# Reading a nanobody interface on a DUF4258 protein

A histidine on one helix of the target meets two loops of a nanobody at once. The target is a DUF4258 domain-containing protein from Cyanophyceae, and the binder is a 124-residue VHH. All structures here are predicted, and the binding verdicts are computed from them, not measured.

Target sequence: MNQQPDYQVEKTALIKELSLLGIKHTPEKIVRIARQPDGKIVFLEEGNTEAGLQHILENHFDQFTDVGIEPHQIPDAVIAAVTQGRIVGYQGRKKTRLIYEVSFNSKIHYIAVTISNNGYIVGANPRTSP

Starting nanobody: EVQLVESGGGLVQPGGSLTLSCAASGFTGRFLWMAWYRQAPGKKRELVAGIYFVGLASYMDSVKGRFTISRDNAKNSVYLQMNSLRAEDTAVYYCATLSFTSGSYYSNGPPDLWGQGTLVTVSS

Numbering runs sequentially along each chain, without an antibody scheme, and residues belong to the binder unless marked as the target's. That histidine, target H72, starts against W33 of CDR1 and L98 and G109 of CDR3, while CDR2 covers a hydrophobic patch formed by target L53, L57, F61 and P71. Each design is compared with its parent, the best design so far.

## Design 1: T101D and N108G

Problem: Do T101D and N108G, both in CDR3, make the modelled association less stable?

Solution: No, it is predicted to become more stable. T101 only grazes target Q8, whereas D101 rests against it, hydrogen-bonds to it through the backbone and forms a salt bridge with target K11. Position 108 makes only faint contact before and after. The new charge pair may help, but the two mutations cannot be judged separately. Both carry forward.

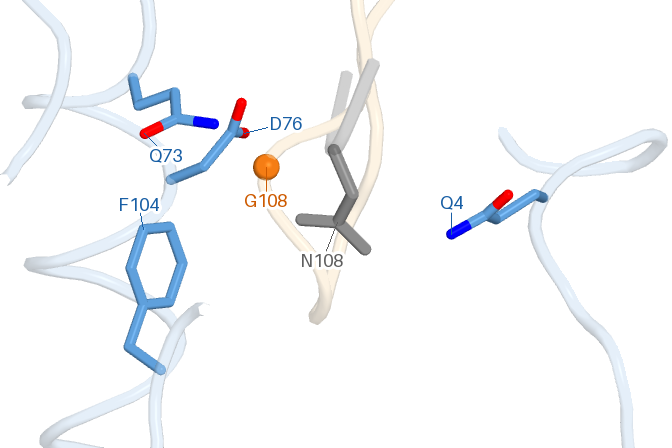
N108G near target Q4, Q73, D76 and F104, with the old residue gray, the new one orange and the target's residues blue. These views use one predicted model apiece and draw its polar contacts as dashes; the text goes by what most predictions agree on, which may be fewer bonds.

## Design 2: F53Y and Y105R

Problem: Do F53Y in CDR2 and Y105R in CDR3 weaken predicted binding?

Solution: No, they are expected to strengthen it. Y53 keeps the ring's contacts with target E46 and L53 and adds hydrogen bonds to the backbone of target E46 and Q54. Y105 lies against target Y7 and A34 and hydrogen-bonds to target E10 and I33; R105 trades all this for a salt bridge with target E10. Either mutation could supply the gain, and both are kept.

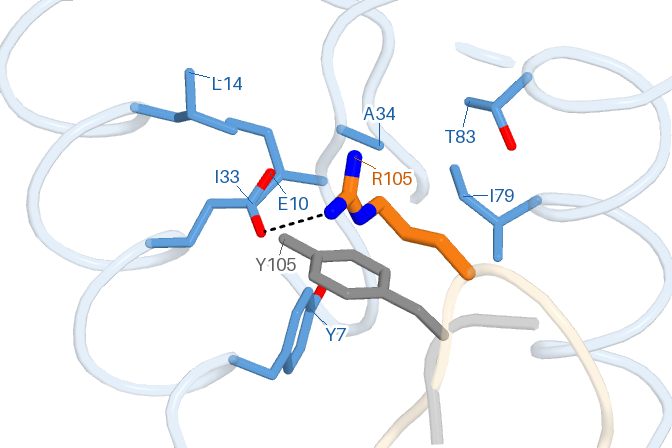
Y105R among target Y7, E10, I33 and A34.

## Design 3: R30H

Problem: If the parent acquires R30H in CDR1, which way does predicted binding move?

Solution: Downward, most likely. R30 forms a salt bridge with target E46 and a hydrogen bond to the backbone of target E28. H30 manages only a hydrogen bond to target E46. Shorter and mostly uncharged, histidine seems a poorer partner for this acidic spot. R30 stays.

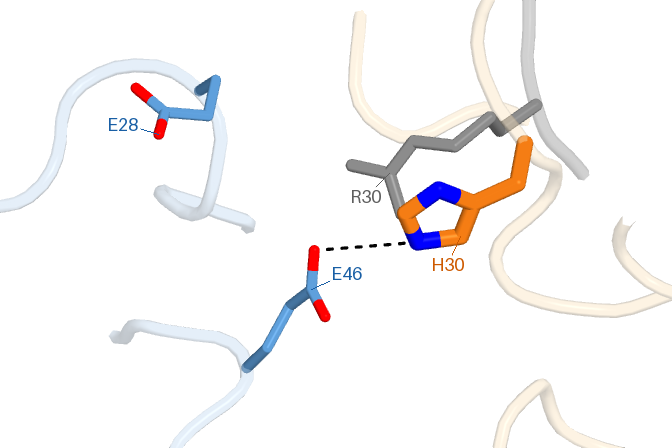
R30H beside target E28 and E46.

## Design 4: Y53R and P110R

Problem: What is the predicted effect on binding of Y53R in CDR2 with P110R in CDR3?

Solution: Negative. R53 gains a salt bridge with target E46 but gives up the tyrosine's packing and hydrogen bonds. R30 loses its own bridge to that glutamate, suggesting that the arginines compete. R110 drops the proline's faint touch on target H72, and W33 and L47 come away from target P71. The blame cannot be divided, and neither mutation is kept.

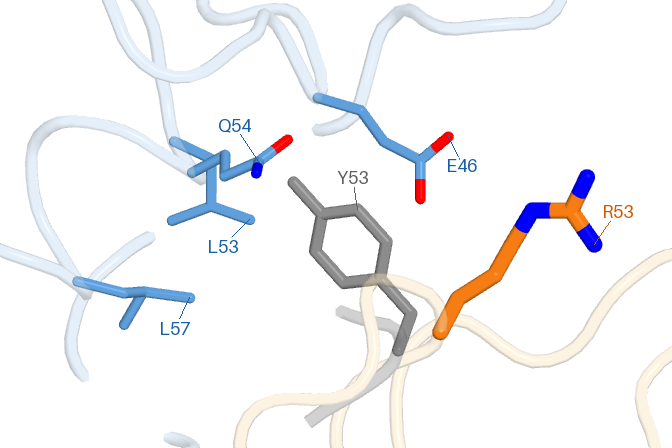
Y53R with target E46, L53, Q54 and L57.

## Design 5: L32Y

Problem: Does L32Y in CDR1 make the modelled association less stable?

Solution: Yes, it is predicted to be far less stable. L32 sits against target V31. Y32 instead reaches target P75 and hydrogen-bonds to the backbone of target H72. Meanwhile Y52 leaves target F61, and G108 loses a backbone hydrogen bond to target N105. The larger ring probably disturbs the surrounding fit, so L32 remains.

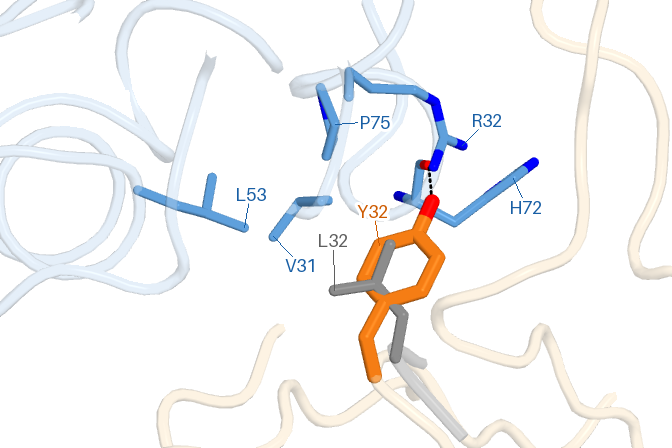
L32Y amid target V31, R32, L53, H72 and P75.

## Design 6: Y53S

Problem: Does Y53S in CDR2 weaken predicted binding?

Solution: No, the computed binding strengthens. Serine gives up the ring's packing and its hydrogen bonds to the target backbone, and simply hydrogen-bonds to target E46. Other residues gain: Y52 meets target L53, though it leaves target F61, while V54 meets target E46 and F100 meets target I30. A small polar residue may let its neighbours settle closer. This design becomes the parent.

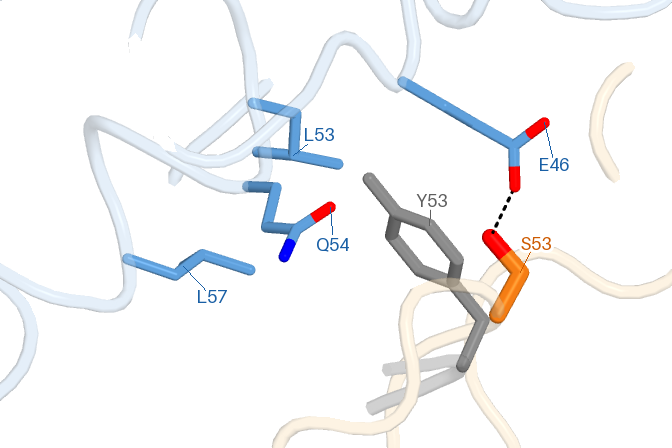
Y53S with target E46, L53, Q54 and L57.

## Design 7: V54K and S102T

Problem: Suppose the parent takes V54K in CDR2 and S102T in CDR3. Where does predicted binding go?

Solution: Sharply downward, most likely. In the parent, V54 rests on target E46 and Q54, and the S102 backbone hydrogen-bonds to target R32. The variant cannot be placed reliably on the target, so no new contacts explain the fall. A long, charged lysine may fit poorly where valine sits, but threonine could also be responsible. Both are dropped.

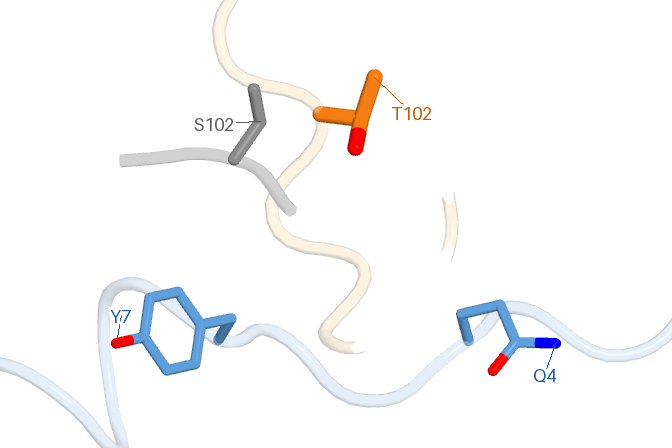
S102T near target Q4 and Y7.

## Design 8: S104Y and P111A

Problem: What verdict describes the predicted effect of S104Y and P111A in CDR3?

Solution: Neutral. S104 just brushes target D76, while Y104 spreads over target Y7, R32, D76 and I79. However, A111 loses the proline's contact with target H72, G109 loses its hydrogen bond there, and R105 no longer pairs with target E10. Gains and losses appear to cancel, and the parent stands.

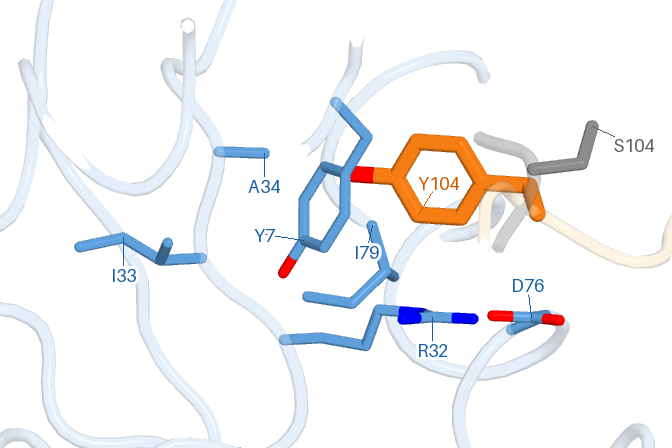
S104Y among target Y7, R32, D76 and I79.

## Design 9: Y52V and L98E

Problem: Do Y52V in CDR2 and L98E in CDR3 destabilize the modelled complex?

Solution: Yes, its predicted stability falls steeply. Y52 lies against target L53, L57, P71 and P75 and hydrogen-bonds to the backbone of target P71; V52 reaches only target F61. E98 turns the leucine's faint contacts into a salt bridge with target R32 and packing against target H72. Losing the ring is a plausible cause, though the new charge may carry its own cost. Neither is kept.

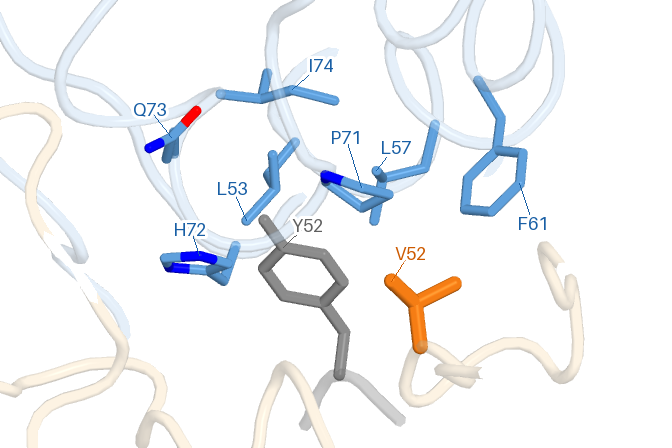
Y52V facing target L53, L57, F61 and P71.

## Design 10: Y52D and L56M

Problem: Do Y52D and L56M, both in CDR2, weaken predicted binding?

Solution: Yes, greatly. The parent's Y52 and L56 cover the hydrophobic patch together, with L56 on target L57 and F61. The variant has no trustworthy binding geometry, so its contacts are unknown. Aspartate is short, charged and probably ill suited to this surface, although L56M is not tested alone. The parent is unchanged.

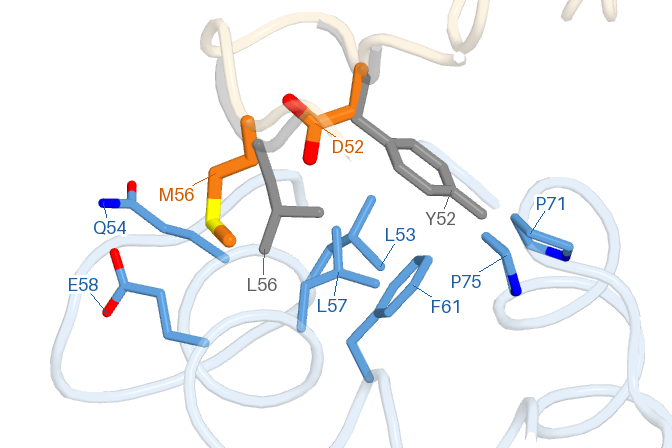
Y52D and L56M, with the variant laid onto the parent's pose, near target L53, L57, F61, P71 and P75.

## Design 11: W33Y and R105Y

Problem: If the parent acquires W33Y in CDR1 and R105Y in CDR3, which way does predicted binding move?

Solution: Probably nowhere. Y33 keeps the tryptophan's contact with target H72 and adds target P71. Y105 exchanges the salt bridge with target E10 for contact with target A34 and a backbone-to-backbone hydrogen bond with target A80. Both positions seem to allow alternatives, but the parent keeps W33 and R105.

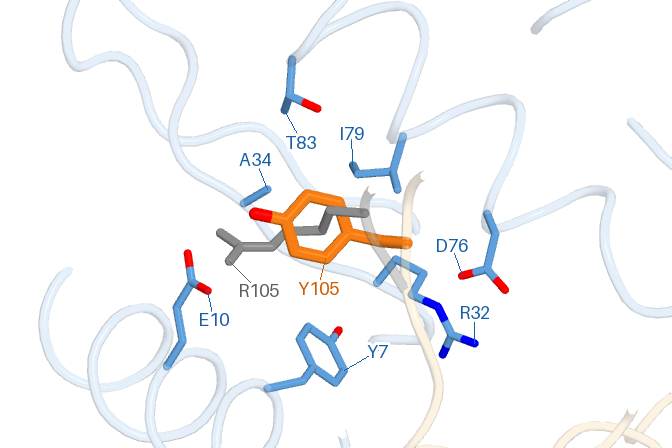
R105Y near target Y7, E10, A34 and I79.

## Design 12: F100P

Problem: How is F100P in CDR3 expected to affect binding?

Solution: Negatively. F100 nestles against target I30, V31 and E46, and its backbone hydrogen-bonds to target K11. P100 merely skims target Q8, and neighbouring D101 loses its salt bridge. Proline removes the aromatic ring and restricts the backbone, and both effects may matter. F100 is retained.

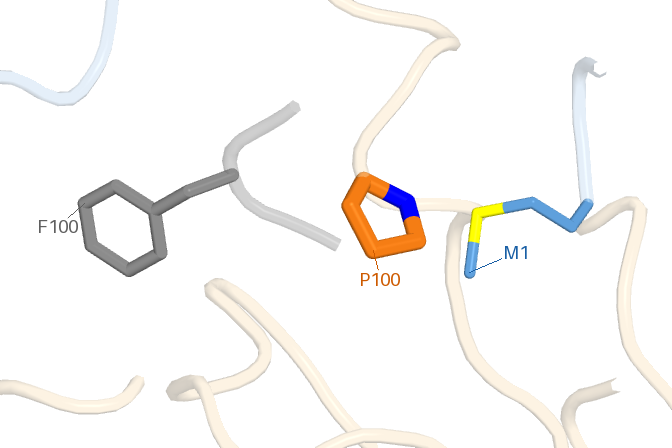
F100P, with the parent laid onto the new pose, shown with target M1.

## Design 13: D101P

Problem: Does D101P in CDR3 make the modelled association less stable?

Solution: Yes, it is predicted to be less stable. D101 leans on target Q8 and pairs with target K11, while P101 makes only a backbone hydrogen bond to target Q8. The cost could come from lost packing, lost charge or a stiffer loop. D101 stays.

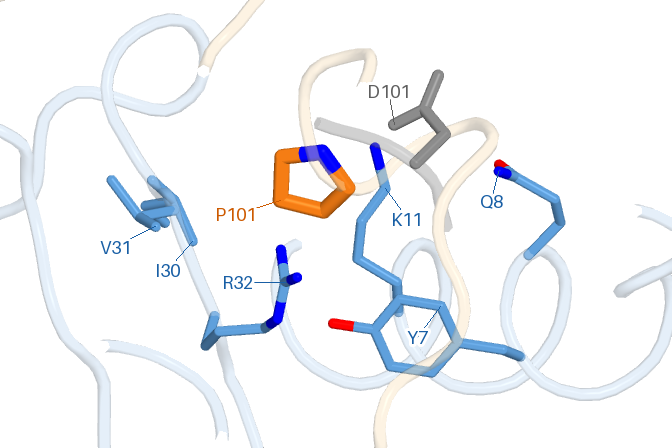
D101P beside target Y7, Q8, K11 and R32.

## Design 14: W33Y and S104G

Problem: Do W33Y in CDR1 and S104G in CDR3 weaken predicted binding?

Solution: No, it looks unaffected. Y33 again adds target P71 to the contact with target H72, and G104, like serine, hardly reaches the target. Y106 gains contact with target I79, while R105 loses its bridge to target E10, which again seems dispensable. Neither mutation carries forward.

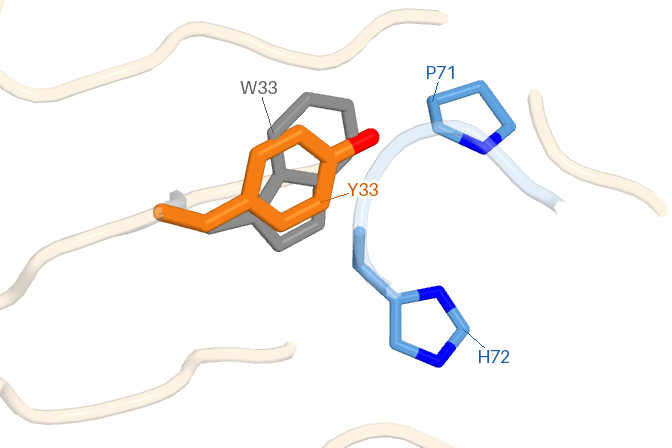
W33Y against target P71 and H72.

## Design 15: D101Y and D112L

Problem: Suppose CDR3 takes D101Y and D112L. In which direction does predicted binding shift?

Solution: It probably stays flat. Y101 still rests on target Q8 but cannot form the salt bridge with target K11. D112 has no lasting contact, whereas L112 meets target H72 as G109 and P111 let go of it. Either the charge at 101 is replaceable or leucine compensates for its loss. The parent stands.

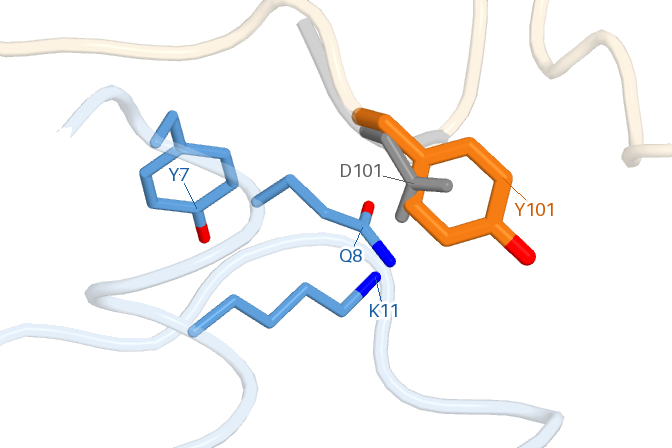
D101Y with target Y7, Q8 and K11.

## Design 16: W33F

Problem: What is the predicted effect of W33F in CDR1 on binding?

Solution: Neutral. F33 holds the contact with target H72 and adds target P71. Y52 also gains target F61, and S58 gains target P71, with no evident benefit. A plain aromatic ring appears sufficient here, and the parent keeps W33.

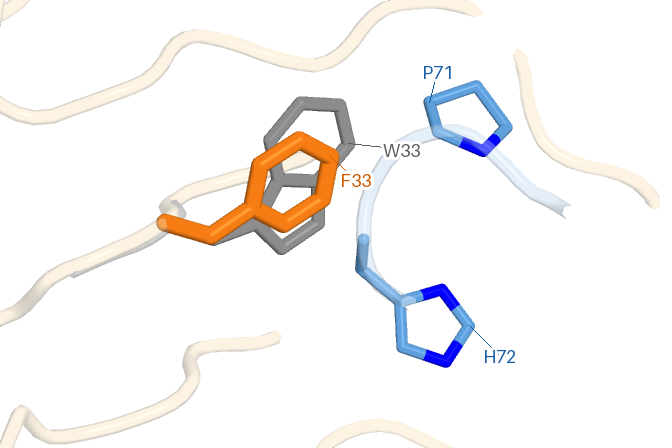
W33F against target P71 and H72.

## The resulting nanobody

Design 6 is the best overall, and its predicted binding is far better than the start's. It carries F53S, T101D, Y105R and N108G, and its interface is modelled with confidence.

Final nanobody: EVQLVESGGGLVQPGGSLTLSCAASGFTGRFLWMAWYRQAPGKKRELVAGIYSVGLASYMDSVKGRFTISRDNAKNSVYLQMNSLRAEDTAVYYCATLSFDSGSRYSGGPPDLWGQGTLVTVSS

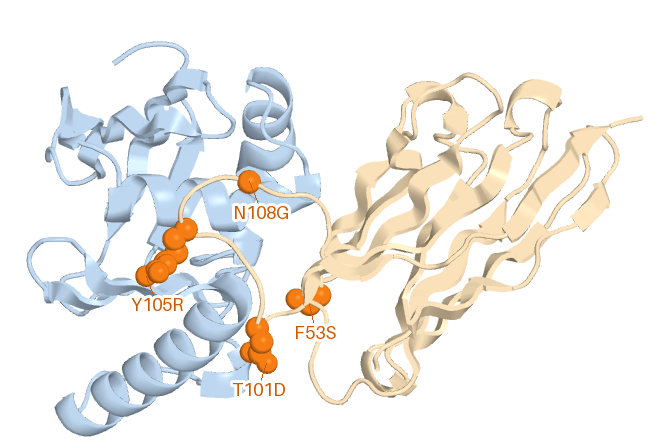
The whole final complex, with the target pale blue, the binder pale orange and the side chains that differ from the start as orange spheres.

## What this target wants

The predictions favor aromatic Y52 and nonpolar L56 over the hydrophobic patch around target L57, with compact V54 alongside. Designs that shrink position 52, or put a charge at 52 or 54, fare far worse, although each carries a second mutation. Around target E46, they favor a long positive side chain at 30, a small polar one at 53 and the phenylalanine ring at 100. Leucine suits position 32, against target V31.

Other positions look more forgiving. Tryptophan, tyrosine and phenylalanine all serve at 33 against target H72. D101 and R105 complement target K11 and E10, yet some designs lose one of these bridges and hold level. The predictions argue against histidine at 30, tyrosine at 32, proline at 100 or 101, and possibly a second arginine competing for target E46.